# Substitutions in a nanobody against a bacterial glycosyltransferase

The target is a glycosyltransferase from Enterobacteriaceae, possibly a single domain of it.

Target sequence: MSINDDGPKVSIYISTFNRLEKLKRAIDSVFAQDYLNWELLICDDASTDGTFEFSSELELRDDRVRYFRNESNKGACETRNLGIFNAKGKFITGLDDDDEFTPNRLSFFKKLG

The binder is a 123-residue nanobody, numbered sequentially rather than by an antibody scheme.

Starting sequence: QVQLVETGGGLVQAGGSLRLSCVASGGTSNILAMGWFRQAPGKERDFVAGILFRTGSIYYQDSVKGRFTISRDNAKNTVYLQMNSLKPEDTAVYYCKAIAKDPGRPYSTYAVWGRGTLVTVSS

Here is the predicted structure of the unmutated complex.
Amino acid sequence: MSINDDGPKVSIYISTFNRLEKLKRAIDSVFAQDYLNWELLICDDASTDGTFEFSSELELRDDRVRYFRNESNKGACETRNLGIFNAKGKFITGLDDDDEFTPNRLSFFKKLG
Amino acid sequence: QVQLVETGGGLVQAGGSLRLSCVASGGTSNILAMGWFRQAPGKERDFVAGILFRTGSIYYQDSVKGRFTISRDNAKNTVYLQMNSLKPEDTAVYYCKAIAKDPGRPYSTYAVWGRGTLVTVSS
């Protein structure tokens, strides 16, 4: 019942720019994790393809999701650093917006903590 | 910090209607989205409806589409939930939620919740 009793919080950051359909697949793999004590940091480099609407709805629906948006395109490194700077988890890991985690990827961090 | 107060809950017969209001105060220019959730006894809190302030985009849980309408009064920092054709399974405490920019941390947001308003739908 308590998410916080399952181990350390893990922050996952995804930087993205105008790749909404790939982003959705990456995000789905985070929600499919068997480990639940995570936060997801969606870091958007001023996309214009519906990423704002999708990510804002998800942030509204689930308190583990936080959405960050640059006001103008600043590039992947700057956008990734926005996620890293704002992460609140004990462990921090990235997920590329065109990649997917395996279902037990985050439970690895339980062993480390 | 943004604060939310819900009103409009009460007891209503099945098939009836209620209108919930959520009034936001404190830093309301920072609000990006607002929505409604509900929690029935013994259940987890579920999303009901939401609205994004910048685009006006509106979202509903499937079970309430066509019966519930979320709307916003731009001048009053108020979001409404019009609930029509109410059913006993709509009985729950209804919570307002907002997502707001953190003025002290650029690009960062925070969530705030109201205290809830009880809706009871009798058969």

The target's site centres on a helix running through Phe52, Glu53, Ser56, Glu57, Glu59 and Leu60 to Arg61. Nearby lie Asp63 in a loop, a strand from Arg66 to Arg69, and helical Leu82 and Asn86.

All structures and binding outcomes here are computed, not measured. Each variant is built on and compared with the best design so far, and its substitutions are dropped unless said to carry forward.

## K97S

Q: Does K97S strengthen predicted binding to the target?

A: No, predicted binding gets much weaker. In CDR3, the binder's Lys97 packs against target Leu60, hydrogen-bonds to its backbone and forms a salt bridge with target Asp63. With serine, no reliable complex emerges, probably because it lacks lysine's reach and charge.

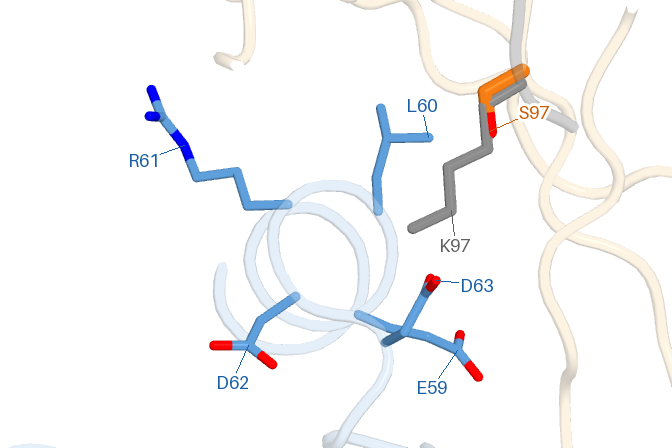
K97S is overlaid on the earlier pose near target Leu60 and Asp63, with the old side chain gray, the new one orange and target residues blue. Dashes in these pictures mark polar contacts in a single prediction; the discussion ignores those that don't recur across predictions.

## Y107G

Q: What consequence does Y107G have for binding?

A: Essentially none is predicted. The binder's Tyr107, in CDR3, rests against target Leu82, whereas glycine makes a backbone-to-backbone hydrogen bond with target Arg69. That bond may offset the lost ring.

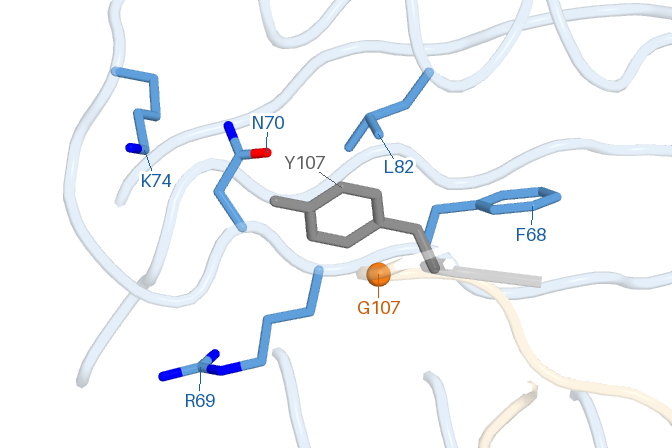
Y107G is shown with target Arg69 and Leu82.

## I51F + S57T + T109A

Q: Is the I51F + S57T + T109A variant expected to keep, gain or lose binding?

A: It is expected to lose a great deal. The binder's CDR2 residues Ile51 and Ser57 only graze target Leu60 and Glu53, respectively, while its CDR3 Thr109 hydrogen-bonds to target Glu59. The variant has no dependable pose. Alanine cannot make that side-chain bond, but the other substitutions may matter as much.

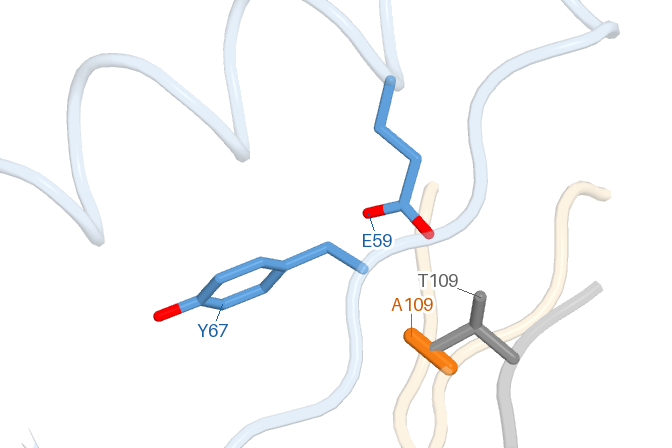
T109A is shown with target Glu59 and Tyr67.

## A33S

Q: Would A33S strengthen the binder's grip?

A: Yes, predicted binding strengthens. In the binder's CDR1, both alanine and serine pack against target Leu60. Serine adds a hydroxyl while staying small, but the contacts do not explain the gain. A33S carries forward.

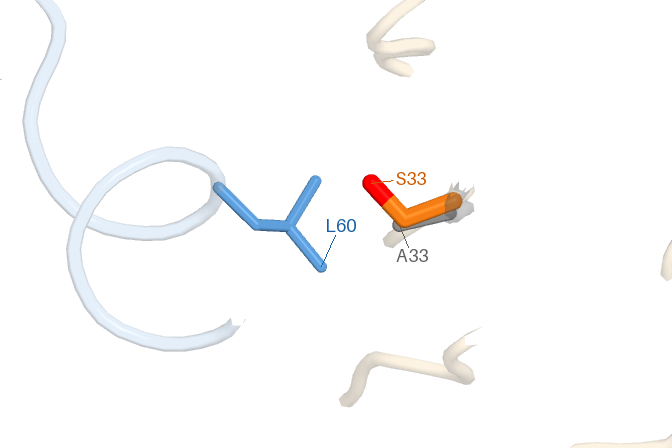
A33S is shown beside target Leu60.

## M34V

Q: Is M34V a risk to binding?

A: No, predicted binding stays about the same. Methionine and valine at this binder CDR1 position both just brush target Leu60, which may explain the tolerance. The binder's framework Trp113 loses its packing on target Asp63 at no evident cost.

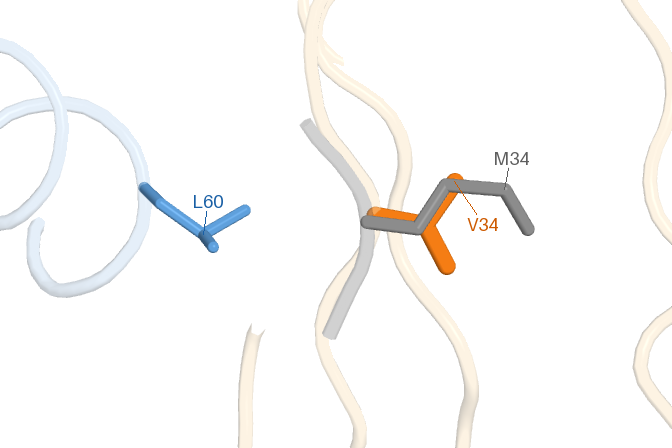
M34V is shown near target Leu60.

## I99T

Q: Does I99T strengthen binding?

A: No, predicted binding falls sharply. The binder's Ile99, in CDR3, packs against target Glu59 and Leu60, but the smaller, polar threonine only skims Glu59. Although binder Phe47 gains contact with Leu60, binder Lys97 loses its hydrogen bond and salt bridge, and binder Arg54 leaves the like-charged target Arg69. Isoleucine's nonpolar packing may help hold Lys97 in place.

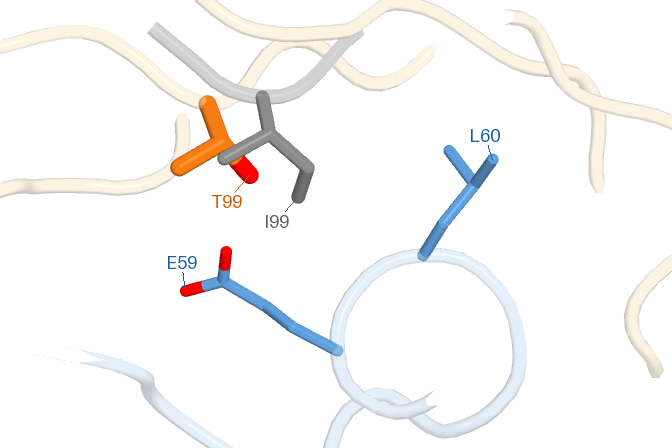
I99T is shown with target Glu59 and Leu60.

## M34Y + R54K + S108E

Q: What does M34Y + R54K + S108E do to binding?

A: Binding is predicted to become far weaker. The binder's Tyr34 still grazes target Leu60, and its CDR2 Lys54, like arginine, lies against target Phe52 and near Arg69. At binder position 108 in CDR3, serine's packing on target Phe68 and hydrogen bond to Asn86 give way to glutamate's salt bridges with target Arg66 and Lys88.

Meanwhile, binder Arg105 loses hydrogen bonds to target Asn86 and the Phe85 backbone, and binder Trp113 leaves target Asp63. These losses may outweigh the new charge pairs, though no substitution is isolated.

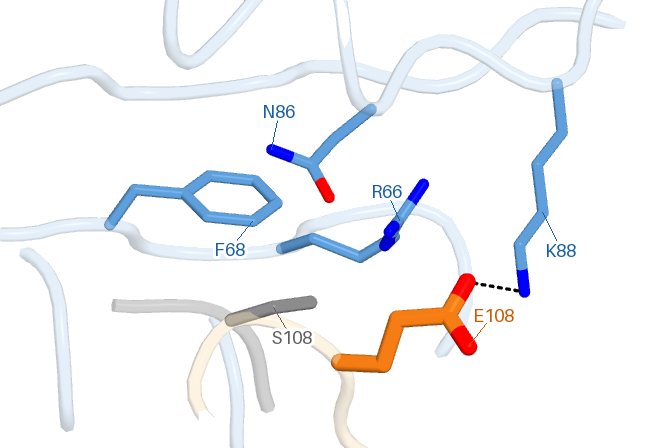
S108E is shown with target Arg66, Phe68, Asn86 and Lys88.

## L32K + G104Y + Y107H

Q: Should L32K + G104Y + Y107H keep, gain or lose binding?

A: It is predicted to gain. In the binder's CDR1, Leu32 has no steady contact, whereas lysine forms a salt bridge with target Glu59. Binder position 104, in CDR3, makes no lasting contact before or after. Binder His107 keeps tyrosine's packing on target Leu82 but not on Asn70, and binder Trp113 loses its packing on target Asp63.

Positive charge suits this acidic helix, but the credit belongs to the set. All three substitutions carry forward.

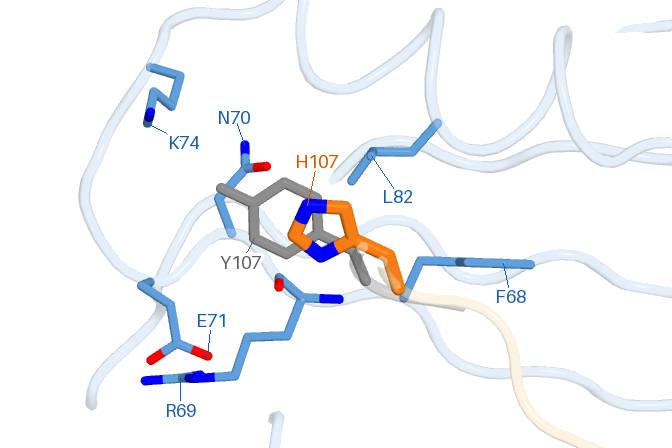
Y107H is shown with target Asn70 and Leu82.

## G50L + I99V + T109V

Q: Would G50L + I99V + T109V tighten the grip?

A: No, the modelled grip weakens greatly. The binder's Gly50, in CDR2, hardly meets target Leu60, while leucine presses against target Glu57, Leu60 and Arg61. Binder Val99 retains isoleucine's contacts, but binder Val109 trades the hydrogen bond to target Glu59 for packing on Arg66. Binder Ser33 also loses Leu60. Crowding and the missing hydroxyl are both plausible causes.

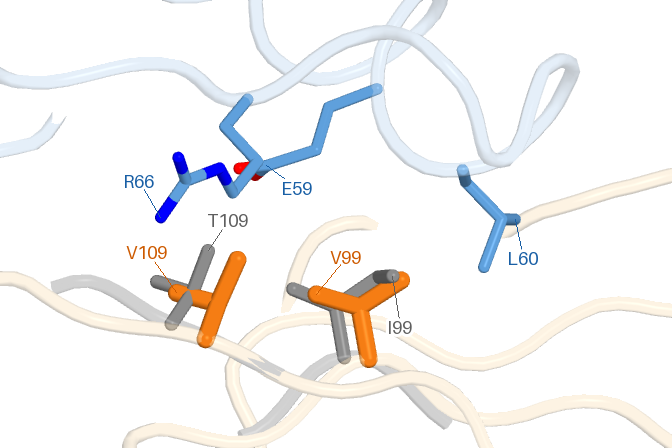
I99V + T109V is shown with target Glu59, Leu60 and Arg66.

## Y59K + I99Y + S108G

Q: Should we worry about Y59K + I99Y + S108G?

A: No, predicted binding holds roughly steady, though in a different pose. The binder's Tyr59, in CDR2, packs on target Glu57. Lysine instead packs on target Phe52 and Tyr67, bonds to the Tyr67 backbone and forms a salt bridge with target Glu59.

Binder Tyr99 packs on target Glu57, Leu60 and Arg61 rather than Glu59 and Leu60, and hydrogen-bonds to Glu57. Binder Gly108 loses serine's faint contacts. Because the pose shifts, this says little about tolerance in the original arrangement.

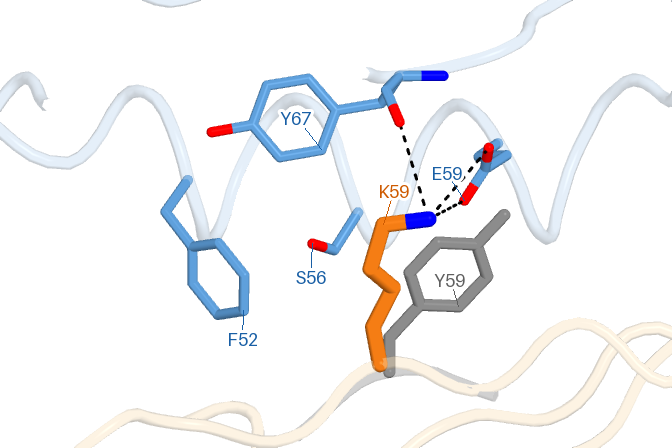
Y59K is shown with target Phe52, Glu59 and Tyr67, with the old binder overlaid on the new pose.

## L52I + Y59S + T109N

Q: Does L52I + Y59S + T109N strengthen binding?

A: No, predicted binding stays about the same. In the binder's CDR2, Ile52 keeps leucine's contact with target Ser56 but loses Glu53, and Ser59 replaces packing on target Glu57 with a hydrogen bond. Binder Asn109 preserves the bond to target Glu59. Binder Lys32 loses its salt bridge, suggesting that this pairing is not indispensable.

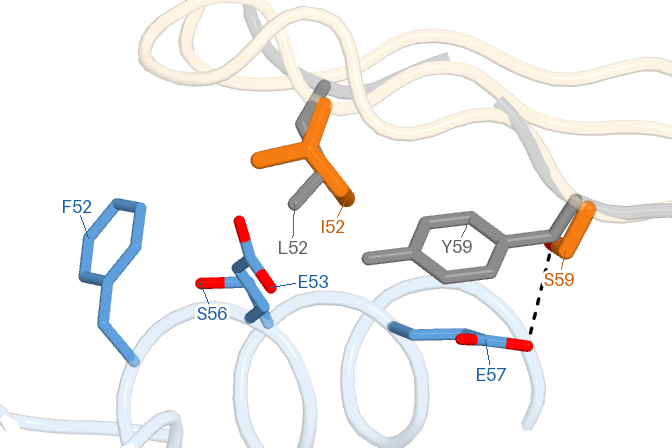
L52I + Y59S is shown with target Glu53, Ser56 and Glu57.

## G35Y

Q: What consequence does G35Y have for binding?

A: Predicted binding becomes much weaker. The binder's Gly35, in CDR1, lightly touches target Leu60, and tyrosine leaves no convincing pose. There is probably no room for a ring here.

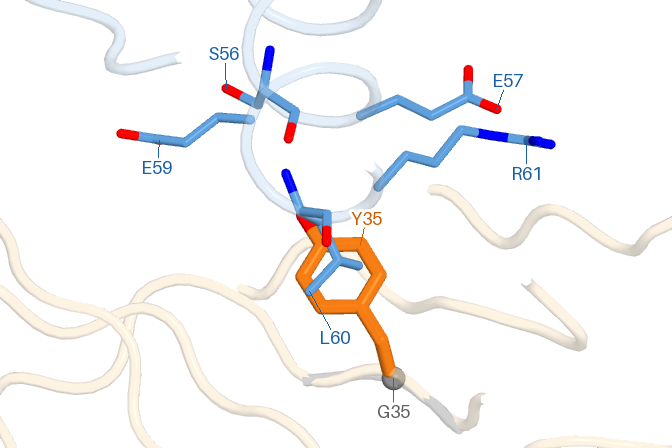
G35Y is overlaid on the earlier pose near target Glu59, Leu60 and Arg61.

## K32F + I51A + I99L

Q: Is K32F + I51A + I99L likely to keep, gain or lose binding?

A: A large loss is predicted. Binder Phe32 only brushes target Glu59, giving up lysine's salt bridge. Binder Ala51 grazes target Leu60 as isoleucine does, and binder Leu99 still packs on Glu59 and Leu60.

Elsewhere in the binder, Lys97 gains a hydrogen bond to the target's Glu59 backbone, but Ser33 leaves target Leu60, Thr55 leaves target Phe52 and Arg54 moves away from target Arg69. The binder may be seated less well, with no single substitution clearly responsible.

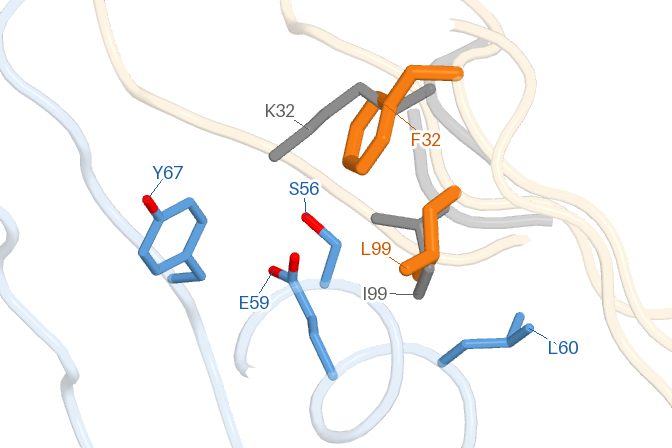
K32F + I99L is shown with target Glu59 and Leu60.

## K97H

Q: Would K97H strengthen the grip?

A: No, it weakens the predicted grip. Histidine, shorter and mostly neutral, keeps none of binder Lys97's contacts with target Leu60 and Asp63. The binder's Phe47, Leu52 and Tyr59 gain packing on Leu60, but its Ile99 loses that contact, its Leu52 leaves target Glu53 and its Thr109 loses the bond to target Glu59. Lysine appears to anchor the surrounding interface.

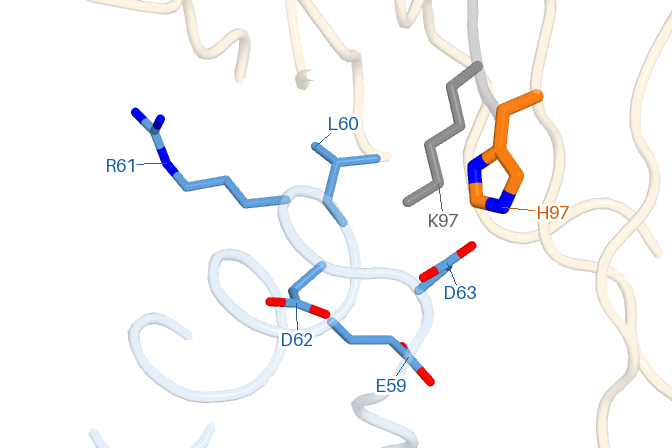
K97H is shown with target Leu60 and Asp63.

## S33D + L52A + R54F

Q: Does S33D + L52A + R54F put binding at risk?

A: Yes, binding is predicted to worsen severely. Beforehand, binder Ser33 packs on target Leu60, binder Leu52 on target Glu53 and Ser56, and binder Arg54 on target Phe52. Afterwards, no pose is trustworthy. Aspartate beside a leucine on an acidic helix looks unfavorable, and alanine offers less packing, but the effects cannot be separated.

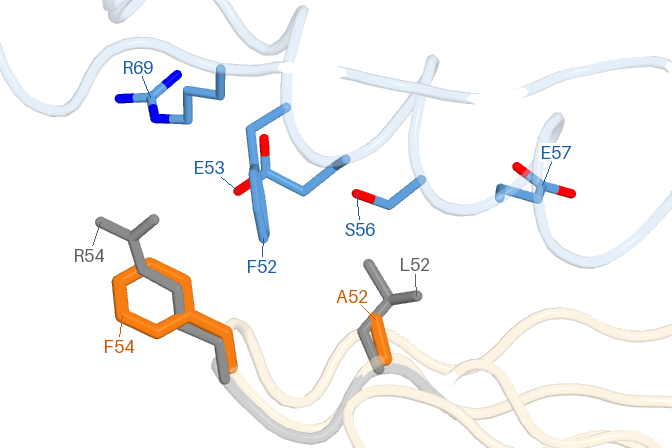
L52A + R54F is overlaid on the earlier pose near target Phe52, Glu53, Ser56 and Arg69.

## T109S

Q: Does T109S strengthen binding?

A: No, predicted binding is about unchanged. Serine keeps binder Thr109's hydrogen bond to target Glu59. As with asparagine, a donor seems sufficient, and threonine's methyl group appears dispensable.

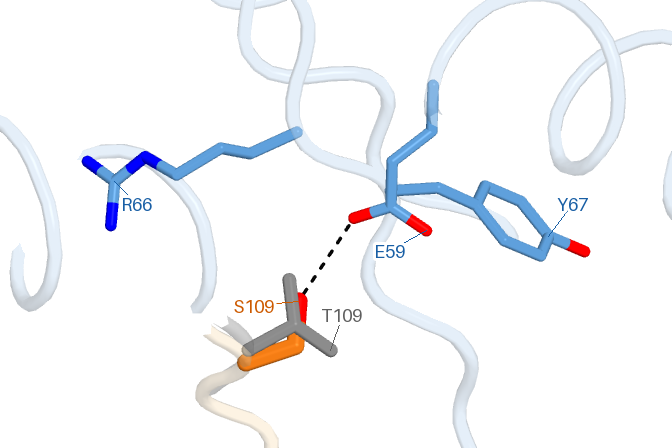
T109S is shown with target Glu59, Arg66 and Tyr67.

## S33G + L52F + A111L

Q: What effect does S33G + L52F + A111L have on binding?

A: Predicted binding drops steeply. Binder Ser33 and Leu52 pack on the target helix, and binder Ala111, in CDR3, just reaches target Asp63. The variant yields no reliable pose. Glycine removes a side chain while the other two substitutions add bulk, and any of them could spoil the fit.

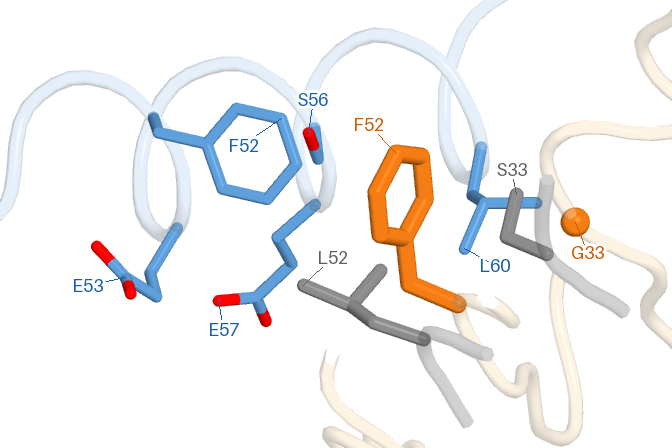
S33G + L52F is shown with target Glu53, Ser56 and Leu60.

## K97G

Q: Is K97G expected to keep, gain or lose binding?

A: It is expected to lose heavily. Glycine removes the binder side chain that links target Leu60 and Asp63, and no credible pose remains. As with serine and histidine, missing reach and charge are the likely reasons.

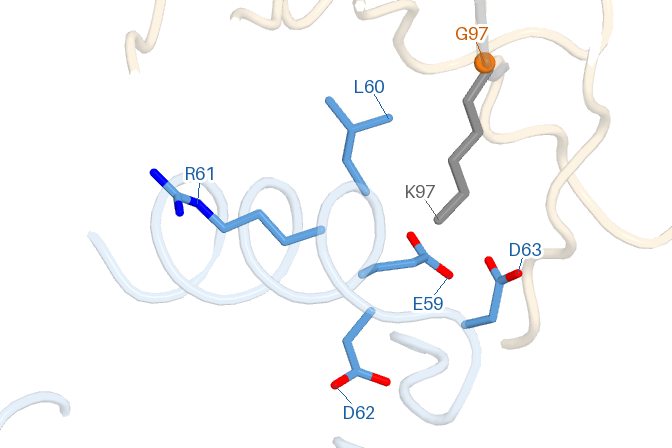
K97G is overlaid on the earlier pose near target Leu60 and Asp63.

## The resulting design

The best design overall carries L32K + A33S + G104Y + Y107H. Its interface is confidently modelled, and its predicted binding is far stronger than the starting design's.

Final sequence: QVQLVETGGGLVQAGGSLRLSCVASGGTSNIKSMGWFRQAPGKERDFVAGILFRTGSIYYQDSVKGRFTISRDNAKNTVYLQMNSLKPEDTAVYYCKAIAKDPYRPHSTYAVWGRGTLVTVSS

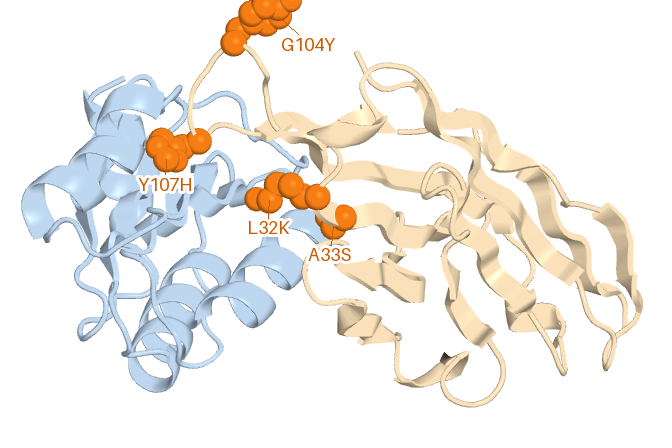
The final complex shows the target in pale blue, the binder in pale orange and side chains that differ from the start as orange spheres.

## What the target wants

The predictions favor a binder that surrounds target Leu60 and complements the nearby acids. The clearest preferences are for binder Lys97, linking target Leu60 and Asp63, and binder Ile99, packing on target Glu59 and Leu60. Beside Leu60, they favor serine over alanine at binder position 33 and glycine over tyrosine at 35.

Target Glu59 suits a hydrogen-bond donor at binder position 109, whether threonine, serine or asparagine. It also pairs with binder Lys32, whose individual benefit is unproven. The binder's Leu52, Arg54, Thr55 and Tyr59 cover the earlier part of the helix, its framework Phe37 and Phe47 meet target Arg61, and its Trp113 hydrogen-bonds to target Asp63. Binder positions 34 and 107 tolerate some change.

The predictions argue against replacing the binder's Lys97, putting a small polar residue at 99 or crowding Leu60, and suggest caution about new salt bridges that come at the expense of existing hydrogen bonds.